# Refining a minibinder against UPF0311 protein CMM10_06400

A lone tryptophan stands out among the strands, loops and short helical stretch that form this site on the bacterial UPF0311 protein CMM10_06400. Its partner here is a helical minibinder of 94 residues. All structures and binding outcomes below come from computation, not measurement.

Target sequence: MIELELFFKASLGFGSVVDLGETPAGRRQIMTTDGGQIDSPRLTGVIHSGGADWQIQRQDGTSVLDVRFTIETTSGDLIYVQNAGFRYGSPEVMERIAKGEEVDPESYYFRTVPKFETASPTYDWVNRTIFVAKGIRWPNSAELVVYEVK

Starting binder: NEELRRRVDEALRAVEALEAADYADPDYADNLQRLNREAVDIFVAIRAAGVDTEEPRRLLRQVLEILRRLSPLKREFGRTPDGREAARRRLARN

Modelled complex:
């Protein structure tokens, strides 16, 4: 049996959105992040500003997510994150999210597979571990709950 | 060291001001976003300057507390008509 153990919870603020419109890859939307915080027993620190989500809105109604950012811990560890996955719900739900409206987190699917990369001795183990995460989209922010796959 | 203390003190007053402010204030969204960025930047600056003594460690804890206090403001503001309008403007800008 594969087991999950909580790694950390994070909050992220949103910055700007650049909408490229329809490209051969789908509708490309780049949403910058204003940084955030992590306050969890296994990891406490900040998410640096300057990250972004390189989203594709697919014709089947799926948001394909590709978020990249840096974590800096209270001890000064630097961890690179690439968090890819999907957000999907009914057309009505997805339209409300796109308009910046608050939507019940249980009315849509938001799951990702974050990858971590670090030179930190303390967090070296993340370089060879699989993780999964649940996301929650709010009008002005996002929350991420990251689990270690044991 | 003295400059980082001033930035933390100013950020602390700013989060207190946002806690007391009316969400209908046309600058609320920008002020919240700006403070969130500044708090993260202060954290990074404190780490870069070093946390070998109690004073920078105390400043780091204060910045983390500022960030903790910002979290519910982002959620609460986002649930108001003004917060939803700010999010719509951000999403529609491009």
């Amino acid at each position: 049996m594969i087991e999950l153990e909580l790694f950390f919870k994070a909050s992220l603020g949103f910055g700007s959105v650049v909408d490229l419109g329809e490209t051969p890859a789908g509708r490309r939307q780049i949403m910058t992040t204003d940084g955030g915080q992590i306050d969890s027993p296994r990891l406490t620190g900040v998410i640096h500003s300057g990250g972004a989500d390189w989203q594709i809105q697919r014709q089947d109604g799926t948001s394909v997510l590709d978020v990249r950012f840096t974590i800096e811990t209270t001890s000064g560890d630097l961890i690179y994150v690439q968090n890819a996955g999907f957000r999907y719900g009914s057309p009505e739900v997805m339209e409300r999210i796109a308009k910046g409206e608050e939507v019940d987190p249980e009315s849509y699917y938001f799951r990702t597979v974050p990858k971590f990369e670090t030179a930190s001795p303390t967090y070296d183990w993340v370089n060879r571990t699989i993780f999964v995460a649940k996301g929650i989209r709010w009008p002005n922010s996002a929350e991420l709950v990251v689990y270690e796959v044991k | 060291n003295e400059e980082l203390r001033r930035r933390v003190d100013e950020a602390l007053r700013a989060v207190e001001a946002l806690e007391a402010a009316d969400y209908a204030d046309p600058d609320y969204a920008d002020n919240l976003q700006r403070l969130n960025r500044e708090a993260v930047d202060i954290f990074v600056a404190i780490r870069a300057a070093g946390v070998d003594t109690e004073e920078p460690r105390r400043l780091l804890r204060q910045v983390l507390e500022i960030l903790r206090r910002l979290s519910p403001l982002k959620r609460e503001f986002g649930r108001t008509p003004d917060g939803r309008e700010a999010a719509r403007r951000r999403l529609a800008r491009n």

The binder's helix 2 lies against target Asp34, His48 and the stretch from Glu72 to Gly76. Helix 3 runs past target Gln37 to Trp138, and helix 4 reaches target Gly15 and Pro139. Each round makes substitutions in the running best, initially the starting binder, and is judged against it.

## Round 1

Arg37His/Arg68Glu/Arg90Gln is predicted to diminish binding. His37 keeps a hydrogen bond to target Asp34 but gives up the salt bridge. Glu68 puts negative charge beside target Asp39, formerly Arg68's salt-bridge partner, and Gln90 loses the hydrogen bond to target Asn140. Poorer charge matching is a plausible cause.

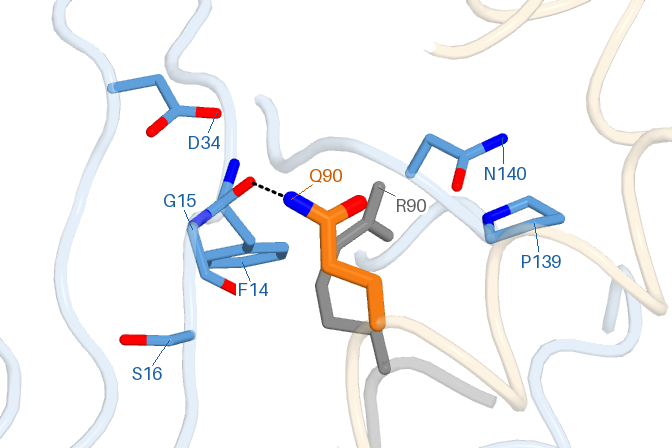
Arg90Gln near target Phe14, Gly15 and Asn140, with the old side chain gray, the new one orange and target residues blue. Dashes in these pictures mark polar contacts in a single prediction; the discussion ignores those that don't recur across predictions.

## Round 2

Leu64His/Arg75Tyr underperforms in silico. On helix 3, polar His64 leaves target Thr74 for Thr44. Tyr75 still lies against target Trp138 but, being uncharged, cannot keep the salt bridge to Glu143. Either change could be responsible.

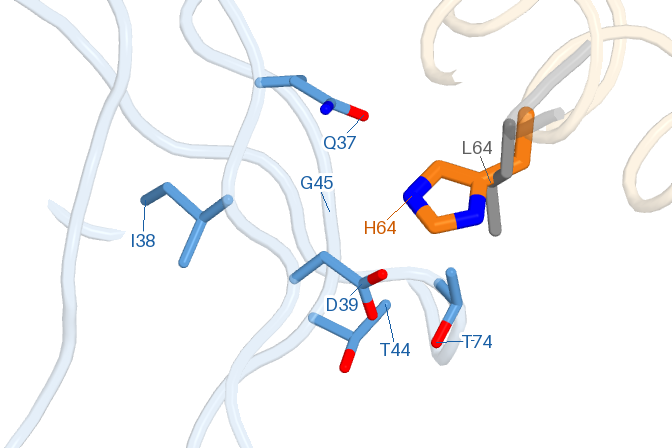
Leu64His with target Thr44, Gly45 and Thr74.

## Round 3

With Arg75Tyr/Arg79Tyr/Arg84Lys, predicted affinity is lower. The tyrosines forfeit salt bridges to target Glu143 and Glu102, neither Tyr79 nor Lys84 holds a lasting contact, and the binder shifts position. This acidic patch appears to prefer positive partners.

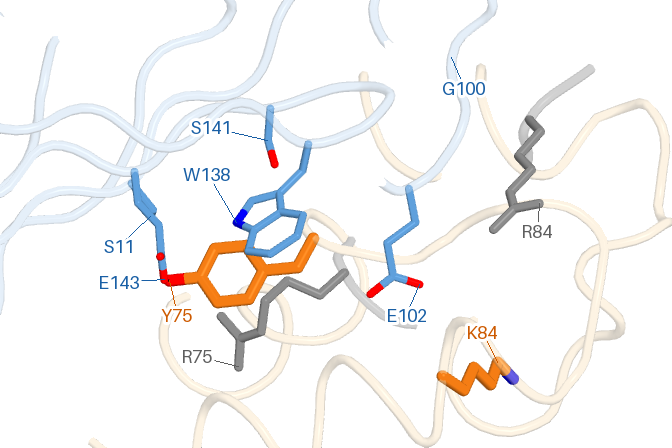
Arg75Tyr and Arg84Lys near target Glu102, Trp138 and Glu143.

## Round 4

Asn36Ser/Gly78Ala/Gly83His is inferior by the score. Ala78 gains contact with target Pro139, but the shorter Ser36 no longer reaches the backbone of target Asp34. His83 also loses the hydrogen bond that glycine's backbone made to target Asn140. These losses seem to outweigh the added packing.

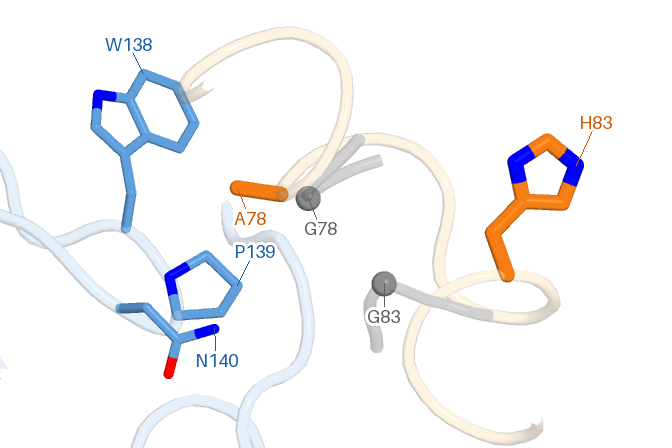
Gly78Ala and Gly83His beside target Trp138, Pro139 and Asn140.

## Round 5

For Phe43Tyr/Arg47Trp, on helix 2, predicted affinity falls. Tyr43 hydrogen-bonds to the backbone of target Thr73 but stops packing against Gly45 and Thr74. Trp47 covers target Glu72 and Thr74 to Gly76, without arginine's bond to the Ser75 backbone. Larger rings may fit this surface less snugly.

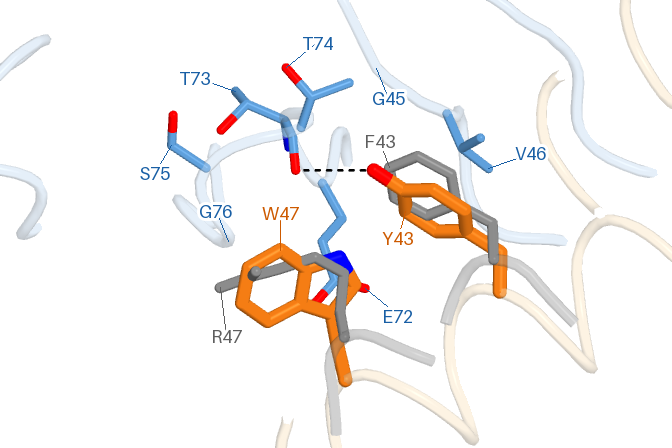
Phe43Tyr and Arg47Trp with target Gly45, Val46 and Glu72 to Gly76.

## Round 6

Phe43Ala/Leu67Ala is far inferior by the score. Phe43 had spanned target Gly45, Val46 and Glu72 to Thr74, while Leu67 rested against target Gln37. The variant cannot be placed reliably on the target, which suggests that one or both hydrophobic side chains anchor the complex.

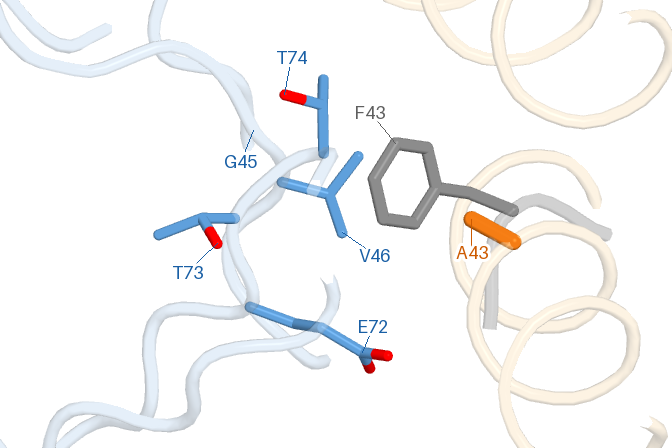
Phe43Ala with target Gly45, Val46 and Glu72 to Thr74.

## Round 7

Arg47Trp/Asn94Gln is predicted to diminish binding sharply. Trp47 again lacks the bond to target Ser75, and the binder's Phe43 and Leu60 lose packing nearby. Terminal Gln94 trades contact with target Val18 and Asp19 for a bond to the Val17 backbone. Tryptophan may disturb its neighbours, though it is never tested alone.

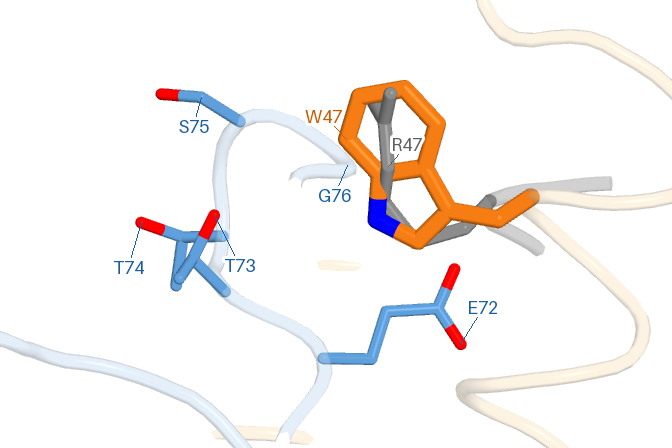
Arg47Trp beside target Glu72 to Gly76.

## Round 8

Leu64Met/Arg93Tyr outperforms in silico and becomes the running best. Met64 keeps leucine's contact with target Thr74 and adds Gly45, as might suit a longer, flexible hydrophobic chain. Position 93, in the binder's tail, has no persistent contact before or after. Methionine is the more visible explanation, but its share is not isolated.

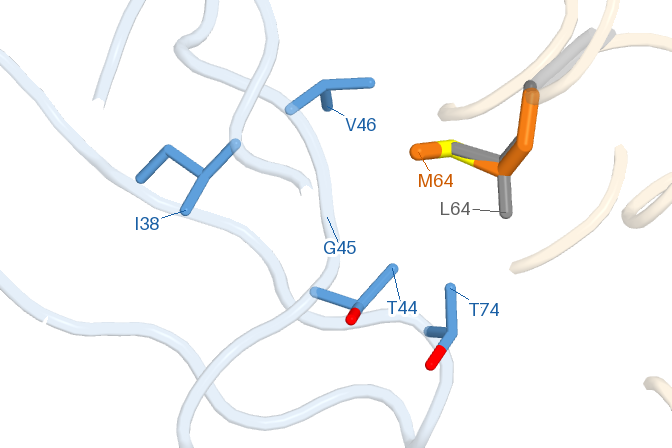
Leu64Met with target Gly45, Val46 and Thr74.

## Round 9

Gln33Ser/Arg68Ser leaves predicted affinity about level, so the running best stands. Ser33 keeps a hydrogen bond to target Asp34 but not to the Phe14 backbone. Ser68 exchanges the salt bridge with target Asp39 for a hydrogen bond to Gln37. Small polar residues seem adequate at both positions.

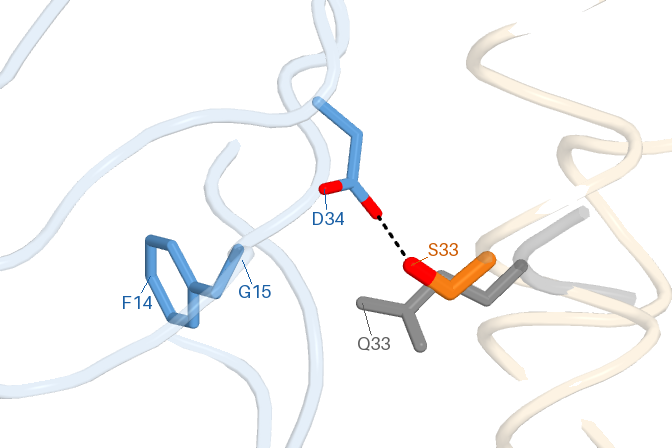
Gln33Ser near target Phe14, Gly15 and Asp34.

## Round 10

Arg68Ser/Arg84Asn roughly ties by the score and is not kept. Ser68 again bonds to target Gln37. On helix 4, both arginine and asparagine at position 84 only graze the target's Gly100 to Glu102 loop, so there may be little to lose here.

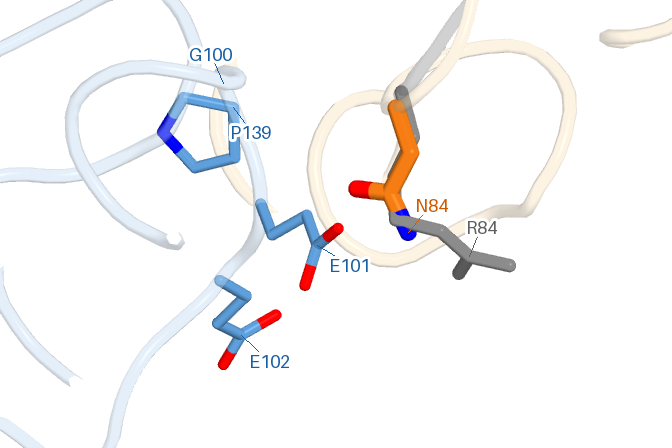
Arg84Asn near target Gly100, Glu101 and Glu102.

## Round 11

Asp41Ser/Phe77Tyr makes little difference in silico and is set aside. Ser41 gives up a faint contact with target Ser49, and either ring at position 77 merely brushes target Asn140. The binder's Arg47 gains a salt bridge to target Glu72, with no evident net benefit.

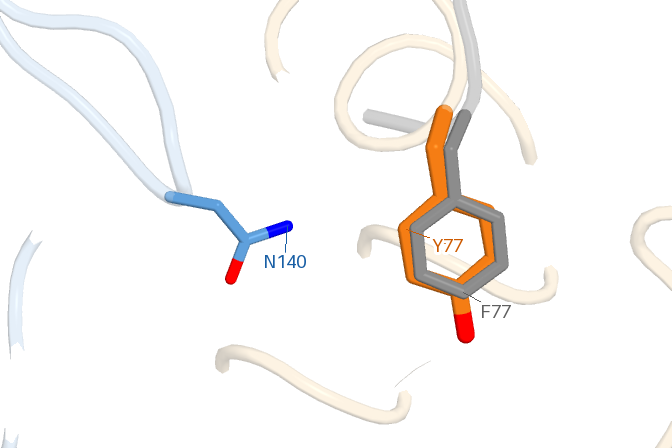
Phe77Tyr beside target Asn140.

## Round 12

Asn36Leu/Lys74Gln/Leu91Asn is predicted to boost binding and becomes the running best. Leu36 replaces a backbone hydrogen bond with packing across target Gly13, Asp34 and Gly35, where the glycines leave room for a hydrophobic side chain. Asn91 bonds to the backbone of target Ala98, which leucine had only skimmed. Gln74 stays peripheral. The gain belongs to the set as a whole.

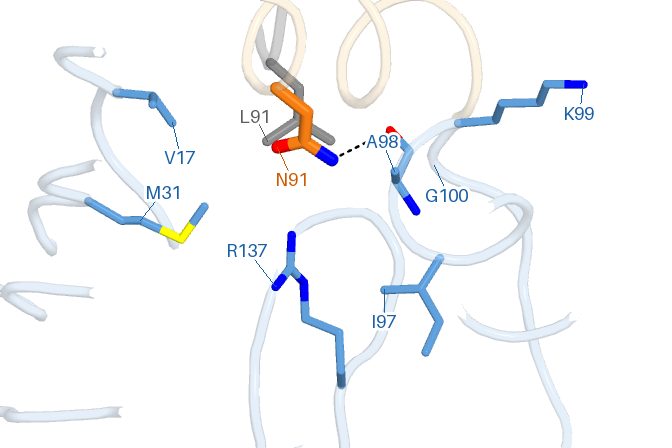
Leu91Asn near target Ile97, Ala98 and Lys99.

## Round 13

Leu36Ile/Ala87Val is inferior by the score. Ile36 makes only glancing contact with target Asp34 and Gly35, while Val87 moves from target Gly100 and Pro139 to Asn140. Both new side chains branch close to the backbone, which may spoil the fit despite their similar hydrophobic character.

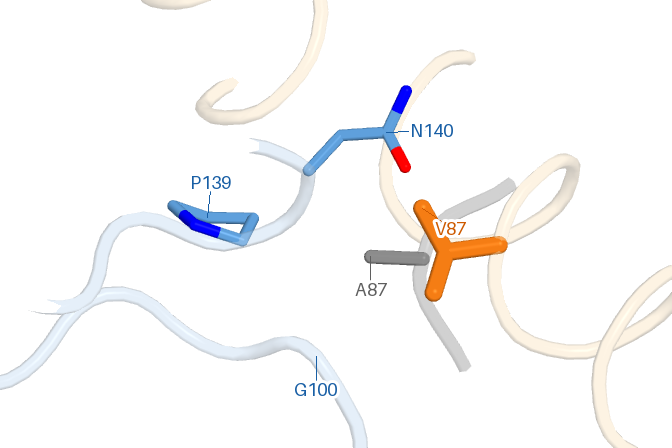
Ala87Val with target Gly100, Pro139 and Asn140.

## Round 14

Gln33Ser/Arg68Ser, now made in the round 12 design, is superior by the score and becomes the running best. Ser33 retains the bond to target Asp34, and the backbone of Ser68 bonds to target Gln37. The binder's Met64 now also engages target Gln37, and Arg75 regains its salt bridge to target Glu143. This pair was neutral in round 9, so its value apparently depends on the surrounding sequence.

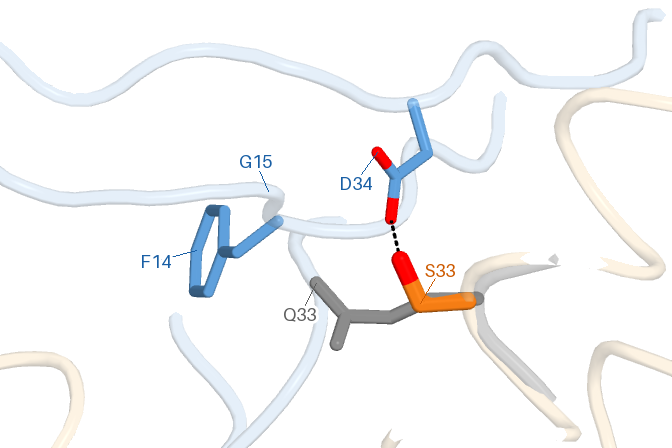
Gln33Ser with target Phe14, Gly15 and Asp34.

## Round 15

Ala21Gly/Val44Ile/Arg84Asn underperforms badly in silico. No dependable binding position emerges, so only the old contacts offer clues. Ala21 was clear of the target, Val44 lay against target His48, and Arg84 had by now formed a salt bridge with target Glu101. Asparagine may therefore cost more than it did in round 10.

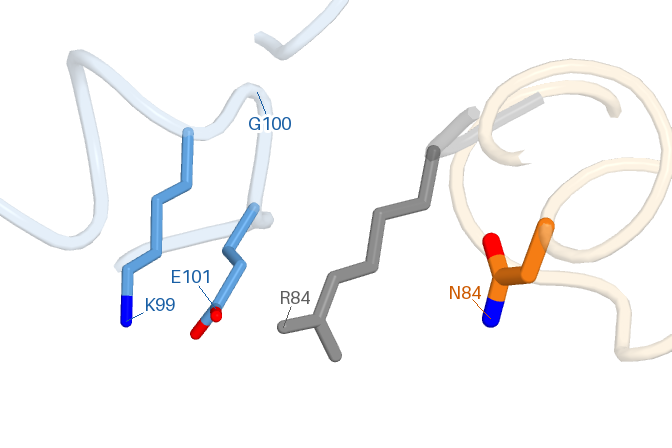
Arg84Asn, overlaid on the earlier design's pose, near target Lys99, Gly100 and Glu101.

## Round 16

With Val44Ile/Met64Leu, predicted affinity is much lower. Ile44 still meets target His48, but Leu64 loses methionine's packing against target Gln37, Gly45 and Thr74. The binder's Tyr93 also leaves target Glu95, Ala98 and Lys99, which it had come to engage. This supports methionine at position 64, although isoleucine may share the blame.

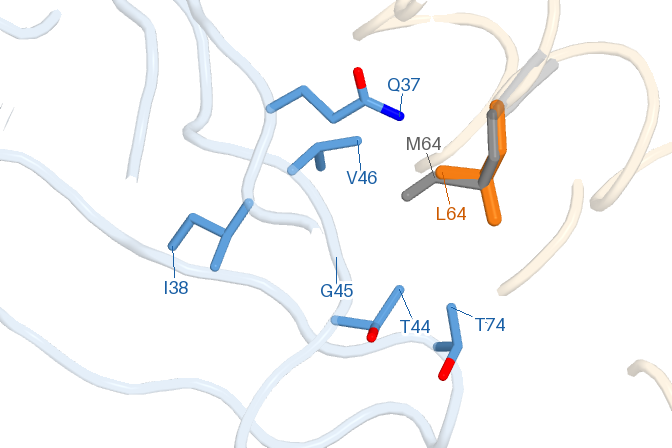
Met64Leu with target Gln37, Gly45 and Thr74.

## Round 17

Val44Ile/Thr53Pro is predicted to diminish binding. Ile44 keeps contact with target His48, and loop position 53 stays away from the target, yet the binder's Met64 loses target Gln37 and Thr74. The local contacts do not explain this. Every variant containing Ile44 has fared worse, though always with other substitutions present.

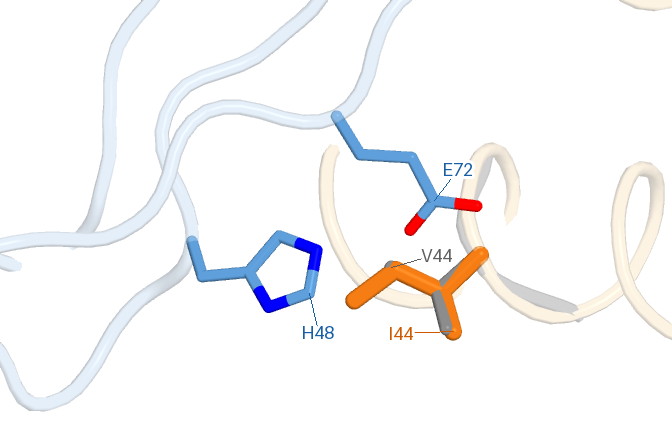
Val44Ile beside target His48 and Glu72.

## The resulting design

The overall best is the round 14 design, carrying Gln33Ser/Asn36Leu/Leu64Met/Arg68Ser/Lys74Gln/Leu91Asn/Arg93Tyr. It is far superior to the starting binder by the score, and its interface is modelled with confidence.

Final binder: NEELRRRVDEALRAVEALEAADYADPDYADNLSRLLREAVDIFVAIRAAGVDTEEPRRLLRQVMEILSRLSPLQREFGRTPDGREAARRRNAYN

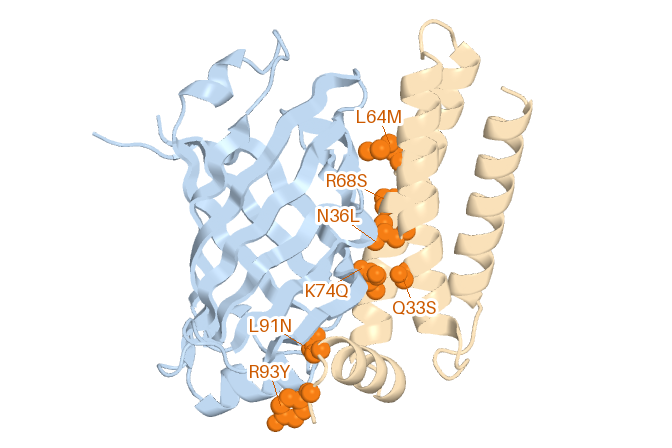
The whole final complex, with the target pale blue, the binder pale orange and side chains that differ from the start as orange spheres.

## What this target wants

The predictions favor a hydrophobic centre: the binder's Phe43, Leu60 and Met64 around target Thr74, Leu67 against target Gln37, and Leu36 over target Gly13 and Gly35. Compact side chains appear to suit the tighter spots, with Val44 against target His48 and Ala87 against target Pro139.

Around that centre, they favor arginines: position 37 for target Asp34, 47 for the Ser75 backbone, 75 for Trp138 and Glu143, 79 for Glu102, 84 for Glu101, and 90 for Phe14 and Asn140. Serine suffices at binder positions 33 and 68, while Asn91 and Tyr93 engage the target helix around Ala98.

They disfavor variants that strip Phe43 and Leu67, put tryptophan at 47, add branched bulk at 44 or 87, remove the positive charge at 75, or place negative charge near target Asp39. Because the substitutions were tested in groups, each single-position preference remains an inference.